# Side-chain changes in a minibinder against a ricin B lectin domain protein

Target, a ricin B lectin domain-containing protein from Actinomycetes: MRMNRFMLALTVGTSILALGATAQAAAPRDAAAGPAAGKQVIEISSPDQLPAVGSARPDDAMSANVTYHTTAFTNNHGGKCLDGDLNTINNNGAKVQLWACNGWDNQSWYWTPAPNEPAGYYTVQNGHGWKCLDGDTNTIGNNGAKVQLWACNGWQNQTWAWGGSTLVNADKGQCLDGDLNTINNNGAKVQLWACNGWDNQSWTWH

Starting binder, 78 residues: MKEPLSEEKFREIAREILDEWIEEVLENEDLKTKYEVKESFFIFLKEYLEEVEPNDRGYVFGVAHKFFLEELKKMFGD

Computed backbone of the complex, before any changes:
């Protein structure tokens, strides 16, 4: 007998009408161009809610057109938030840093499944002005390569693979890294580095 | 309880994952596109990581991802 129909006492389909209900928090700047435009926004509150690389591709009914929103993305070495620097955030090349978590939109991130990539690959956009997390092409491939915010362009240096605790840039396979020399201070450098298993390359969201 | 693995050992594990995937993929499927190749590898990698200590999974993933990107470039010339 069909066990899964009875085990699904509350079908997921009952929530379909709530798909567009998440837009009230952010003033929609360029609503047609923002990460939430025309998409179901899924608010993430625990580490296992963002599909990692190798996950099964979701069914088309609920996930064909989703973006995931995190209110914070924290480095596990000391717990500071990934932060777009407000002094530079309106320009290409804007600084990405670690900062004490404060709940502001420049510390929130939209994770949109990258087009033509398997599950677990994302474009990552800052909640303040929608620029993409970007590995600088002039330095990428070197330890200490610059991470910045840049107008979204669909390139591999703006494509990120989520590995369950690590974030890997798809261009050269480097890990997102909080610089240990500065990590205890607001404004700490965020960079790309060879993956090494240390907690400054380990991340959690909220 | 267990001694931390060395950097060389992590590279060996990542190489073994890639080599096992190549052997199973080449023997079983005629994958044609980068998308198919990527999906195949990362499903395989995710399953392998279930046997890796949780605290080591991010490291093994990152190194295996890097080795896979090198192999992908050989396959497609990018």
């Amino acid at each position: 007998m069909r066990m899964n129909r009875f085990m699904l006492a509350l079908t997921v389909g009952t929530s379909i009408l709530a798909l567009g209900a998440t837009a009230q928090a952010a003033a929609p700047r360029d609503a047609a161009a923002g990460p939430a435009a025309g998409k179901q926004v899924i608010e993430i509150s625990s580490p296992d809610q963002l599909p990692a690389v190798g996950s099964a591709r979701p069914d088309d009914a609920m996930s064909a057109n989703v973006t995931y929103h995190t209110t914070a993305f924290t480095n596990n070495h000391g717990g500071k938030c990934l932060d777009g620097d407000l002094n530079t955030i309106n320009n290409n090349g804007a600084k990405v840093q670690l900062w004490a978590c404060n709940g502001w939109d420049n510390q929130s991130w939209y994770w949109t499944p990258a087009p033509n990539e398997p599950a677990g690959y994302y474009t990552v956009q800052n909640g303040h002005g929608w620029k993409c997390l970007d590995g600088d092409t002039n330095t990428i491939g070197n330890n200490g390569a610059k991470v910045q915010l840049w107008a979204c362009n669909g390139w591999q240096n703006q494509t990120w693979a989520w590995g369950g605790s690590t974030l890997v840039n798809a261009d050269k396979g480097q890990c997102l890294d909080g610089d240990l020399n500065t990590i205890n201070n607001n404004g700490a450098k965020v960079q790309l580095w060879a993956c090494n298993g240390w907690d400054n390359q380990s991340w959690t969201w909220h | 309880m267990k001694e931390p693995l060395s950097e060389e050992k992590f590279r060996e594990i990542a190489r073994e994952i890639l080599d096992e995937w190549i052997e199973e993929v080449l023997e079983n499927e005629d994958l044609k596109t980068k998308y198919e190749v990527k999906e195949s590898f990362f499903i395989f990698l995710k399953e392998y990581l279930e046997e890796v200590e949780p605290n080591d999974r991010g490291y093994v993933f990152g190194v295996a991802h890097k080795f896979f990107l090198e192999e992908l470039k050989k396959m497609f010339g990018d």

The site consists mostly of target loops and offers nonpolar surface at V53, P118, Y121 and V168, alongside the charged R57, E117 and K172. The binder meets it with helix 2 (Y35, K38, E39, F42, K46) and helix 3 (Y59, F61, H65, L69). All structures here are predicted, and each effect is computed from them rather than measured.

Each step mutates the incumbent, the best design so far, and is compared with it. Mutations always refer to the binder.

## Step 1: E39I+F61M+L69K

This combination is predicted to impair binding. In the incumbent, E39 rests on target P118, F61 on V53, G163 and V168, and L69 on K172. The variant has no reliable pose; losing an aromatic ring or placing a lysine beside K172 could each contribute.

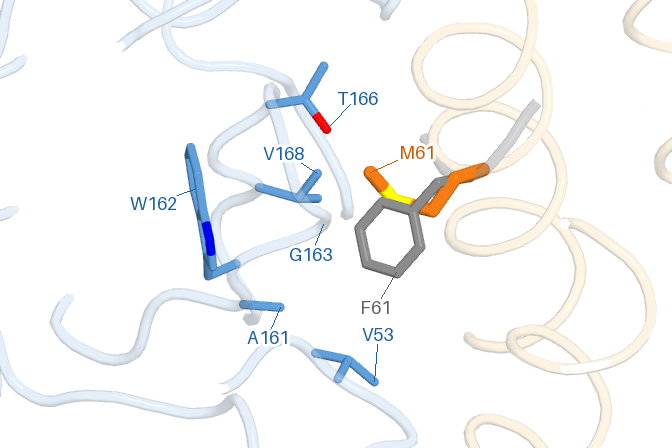
F61M near target V53, G163 and V168, with the variant overlaid on the earlier pose (old side chain gray, new orange, target residues blue). Here and below, any dashes link polar atoms that lie close in one sampled model; the text goes by what most predictions agree on, which may be fewer bonds.

## Step 2: K38N+F61M+L69R

The modelled interaction gets weaker. Asparagine cannot keep K38's salt bridge to target E117, and arginine brings positive charge toward K172. F61M recurs, but the pose is uncertain and no mutation can be singled out.

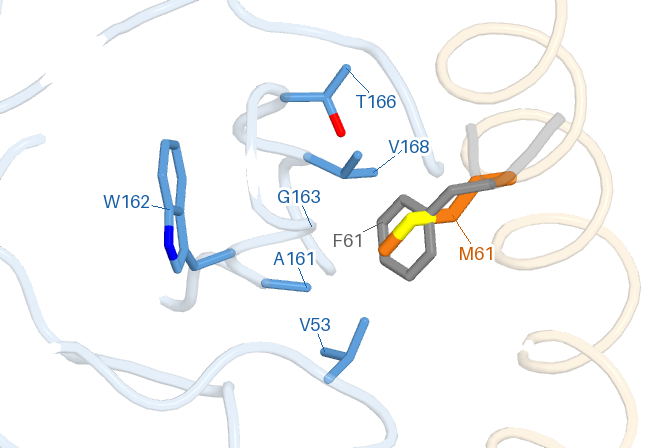
F61M beside target V53, W162, G163 and V168.

## Step 3: E3K+E39Y+H65F

These mutations are expected to enhance affinity greatly, and the variant becomes the incumbent. H65 hydrogen-bonds to target Y121 and touches V168, whereas F65 packs against Y121, A161, V168 and A170. Y39 keeps the P118 contact and adds L10 and G54. Loop position 3 has no stable target contact in either form.

The pose shifts: binder K38 gains a hydrogen bond to Q156, F42 reaches G120, F61 trades V53 for W162, and K46 leaves G54 and S55. Broader aromatic packing is a plausible cause, although the credit cannot be divided.

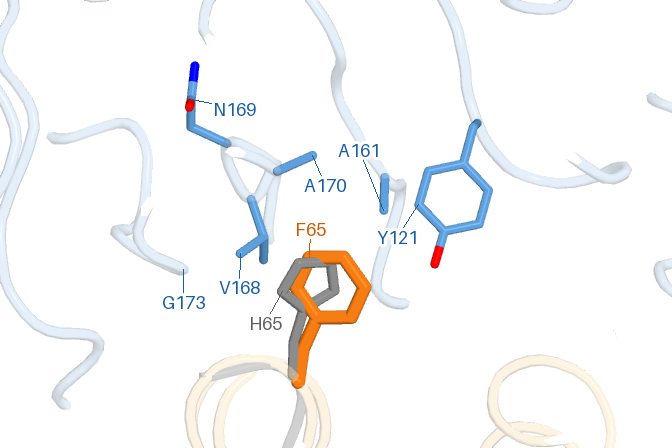
H65F among target Y121, A161, V168 and A170, with the old binder overlaid on the new pose.

## Step 4: M1L+K66M

The pair is predicted to be very harmful. K66, in helix 3, hydrogen-bonds to the backbone of target K172; methionine lacks a side-chain donor and only grazes K172 and G173. Position 1 makes no lasting contact, so the change at 66 is the likelier explanation.

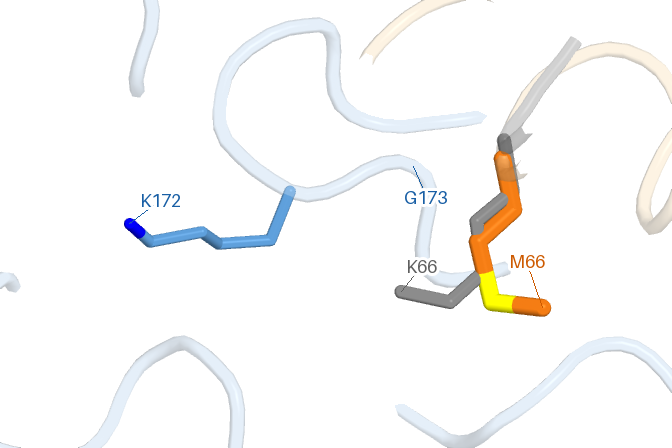
K66M next to target K172 and G173.

## Step 5: E24D+K38R+Y59F

Predicted affinity drops sharply. E24, in helix 1, only brushes target M3 and N4, while K38 engages E117, P118 and Q156, and Y59 lies against C195, N196 and G197. All the substitutions are conservative, yet the binder cannot be placed reliably, which leaves the cause open.

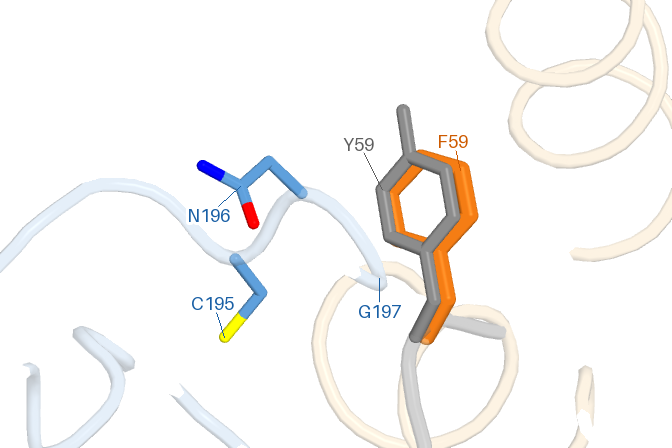
Y59F alongside target C195, N196 and G197.

## Step 6: K46Y

K46Y is predicted to improve binding and is carried forward. Both lysine and tyrosine pack on target V53 and hydrogen-bond to the W162 backbone, so the contacts alone do not explain the gain. A more rigid, uncharged ring may fill the same role at lower cost.

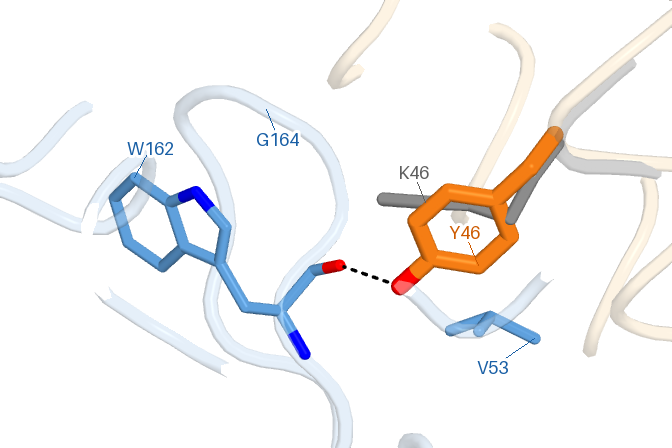
K46Y with target V53, W162 and G164.

## Step 7: K38R+Y39E+F61Y

The modelled interaction becomes much weaker, and no dependable pose emerges. Y39E removes a ring that now packs on target R57 and P118 and hydrogen-bonds to the G54 backbone. F61Y adds a hydroxyl where phenylalanine meets A161, W162, G163 and V168. Either could be costly, as could K38R beside E117.

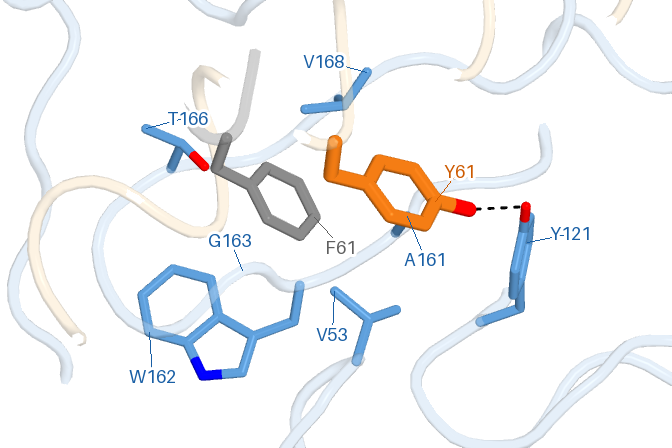
F61Y amid target A161, W162, G163 and V168.

## Step 8: F42L+F61S+F65Y

This set is expected to reduce affinity severely. The incumbent's F42, F61 and F65 together cover the target surface around Y121, A161 and V168. Serine gives up most of F61's bulk, leucine trims position 42, and tyrosine adds polarity at 65. With the pose unresolved, their separate effects are unknown.

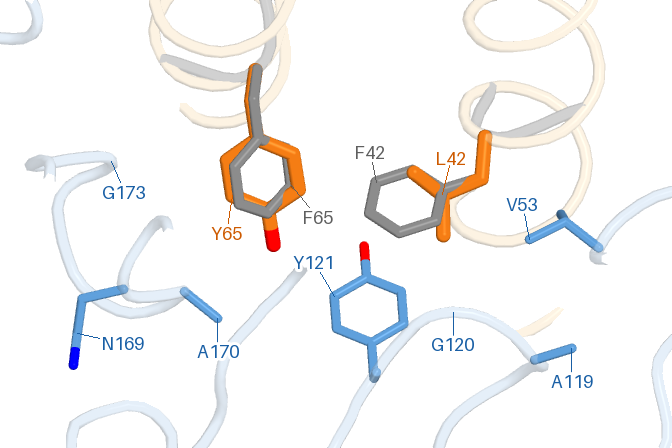
F65Y and F42L near target G120, Y121 and A170, with the variant superposed on the earlier pose.

## Step 9: G58A+F61Y+K66M

A large loss of binding is predicted. The backbone of binder G58 hydrogen-bonds to target G163 and T166, an approach that even a methyl group might disturb. The variant also adds the hydroxyl at 61 and removes the donor at 66, and has no trustworthy pose to distinguish these possibilities.

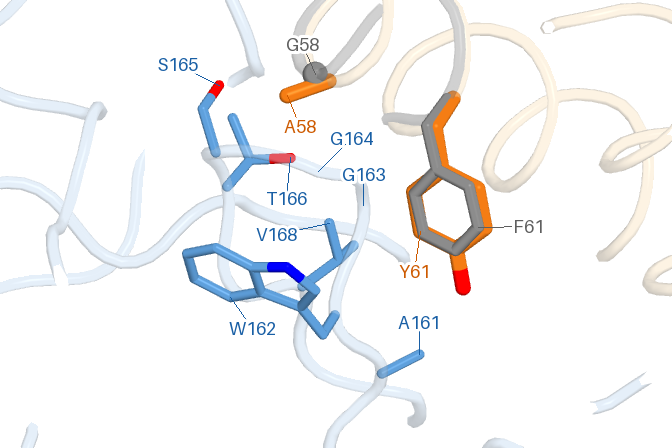
F61Y and G58A by target W162, G163, T166 and V168, with the variant placed on the earlier pose.

## Step 10: Y35E+E36N

Together these are predicted to impair binding strongly. Y35 packs on target P58, N116, E117 and P118, whereas E35 holds no stable contact and may be repelled by E117. Binder K38 also loses its packing on Y121. N36 forms a hydrogen bond to R57 that E36 lacks, apparently too little to compensate.

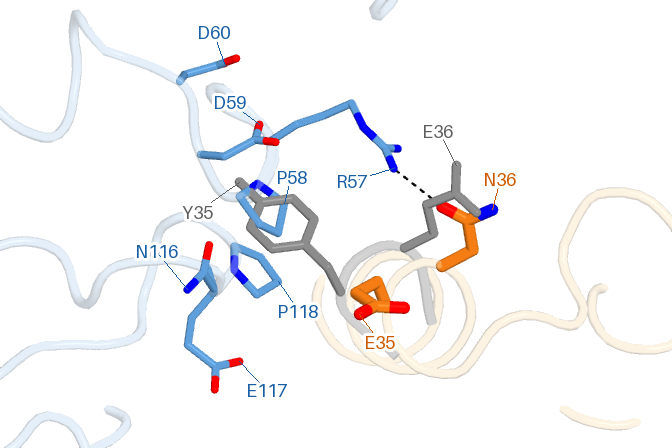
Y35E and E36N near target R57, P58, N116, E117 and P118.

## Step 11: G58D

On its own, G58D makes the modelled interaction far weaker. Aspartate hydrogen-bonds to target S165 and packs on S165 and T166, but glycine's backbone bonds to G163 and T166 disappear, as does binder F61's contact with A161. In this background, the added side chain seems to disturb the close seating of helix 3.

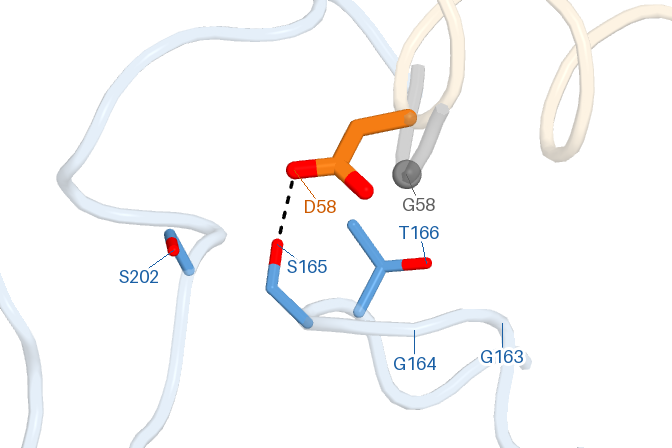
G58D beside target G163, S165 and T166.

## Step 12: K38V

K38V is expected to reduce affinity greatly, and leaves no credible pose. Lysine pairs with target E117 while packing on P118 and Y121. Valine has neither the charge nor the reach, and is a poorer helix former.

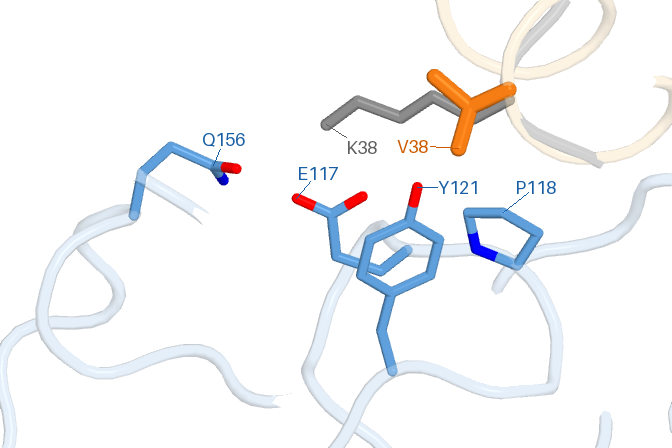
K38V near target E117, P118, Y121 and Q156, with the variant overlaid on the earlier pose.

## Step 13: L5S+Y39R+F42K

The prediction is for much poorer binding. Loop residue L5 has no lasting target contact, but Y39 lies against R57 and P118, and F42 against G120, Y121 and A161. Positive charges probably suit neither site, though the variant's placement is too uncertain to confirm this.

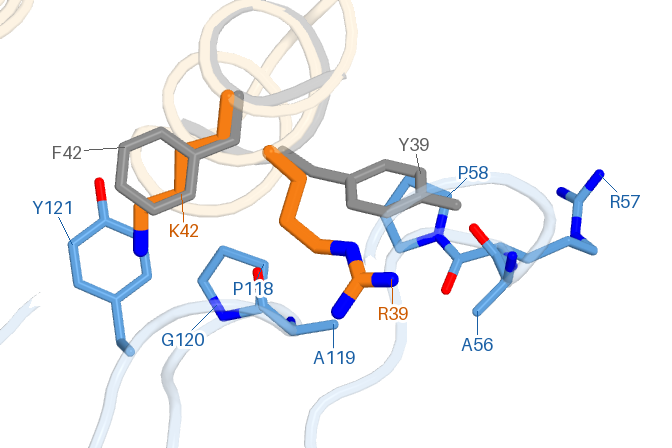
F42K and Y39R near target R57, P118, G120 and Y121, with the variant superposed on the earlier pose.

## Step 14: F42L+G58D

This pair is predicted to be roughly harmless, and the incumbent stays. L42 keeps target G120 and Y121 and exchanges A161 for V53, while binder Y39 gains V53 and A119. D58 again trades glycine's backbone bonds for contacts with S165 and T166; F61 loses A161, and K66 loses its bond to K172.

Because G58D alone is very harmful in the model, F42L appears to offset it, perhaps by letting helix 2 settle more closely. The K66 bond seems dispensable in this setting.

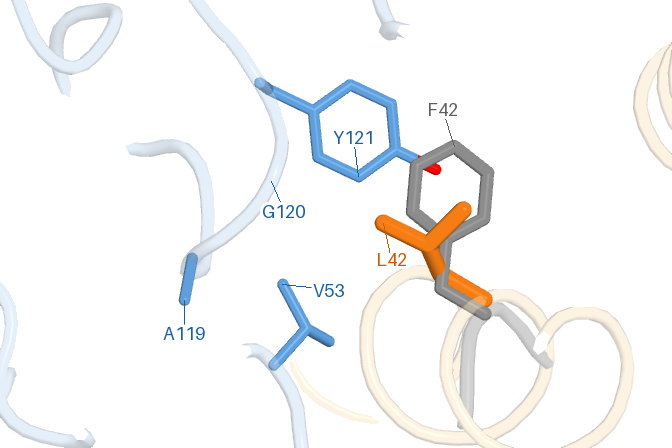
F42L among target V53, A119, G120 and Y121, with the old binder overlaid on the new pose.

## Step 15: K66E+L69K

The modelled interaction weakens greatly. Glutamate cannot donate K66's hydrogen bond to the backbone of target K172, and lysine puts a like charge where L69 packs on A170 and K172. Without a reliable pose, either mutation could be responsible.

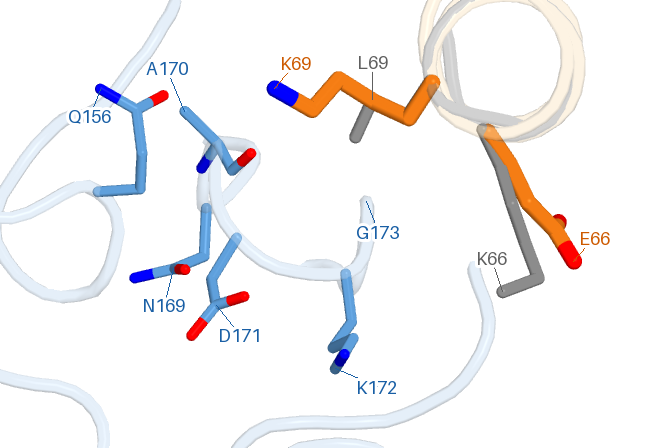
L69K and K66E near target A170, D171 and K172, with the variant overlaid on the earlier pose.

## Step 16: F42L+E51Q

These mutations are expected to enhance affinity, and both are kept. L42 again exchanges target A161 for V53 while retaining G120 and Y121, and binder Y39 again gains V53 and A119. Position 51, in helix 2, has no stable target contact before or after. The recurring repacking suggests that leucine drives the gain, although E51Q is not tested separately.

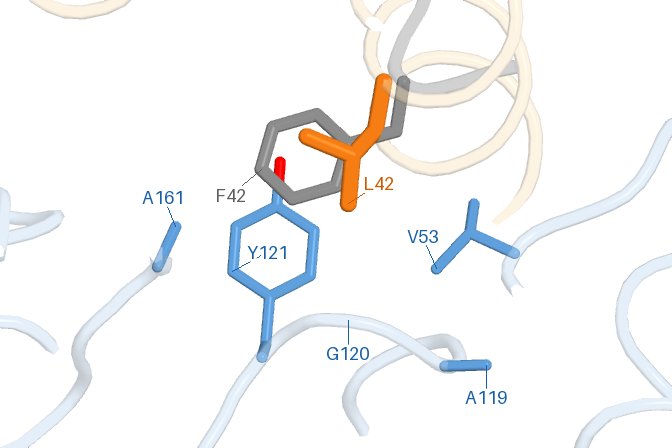
F42L beside target V53, A119, G120, Y121 and A161.

## The final design

The best design overall carries E3K+E39Y+F42L+K46Y+E51Q+H65F and is predicted to bind far better than the starting one, in a well-defined pose.

Final binder: MKKPLSEEKFREIAREILDEWIEEVLENEDLKTKYEVKYSFLIFLYEYLEQVEPNDRGYVFGVAFKFFLEELKKMFGD

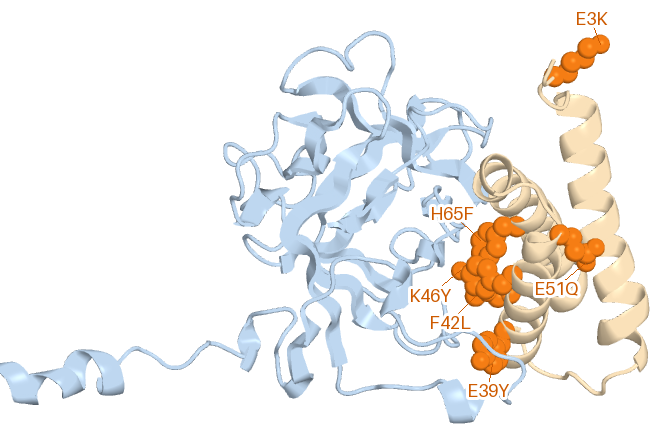
The final complex, with the target pale blue, the binder pale orange and side chains that differ from the start as orange spheres.

## What this target wants from a binder

On helix 2, the predictions favor tyrosines at 35 and 39 against target P118, and lysine at 38 to pair with E117. Position 42 appears to suit leucine against V53, G120 and Y121, and position 46 tyrosine against V53. On helix 3, they favor glycine at 58 for backbone bonds to G163 and T166, and phenylalanines at 61 and 65 over A161 and V168. Binder Y59 and L69 extend the packing to target C195–G197 and K172, respectively.

The models argue against replacing K38, even with arginine, against charges at 35, 39, 42 or 69, and against altering F61 or K66. Most of these warnings come from combined mutations; only K38V and G58D are predicted to be harmful in isolation, and the latter is tolerated alongside L42.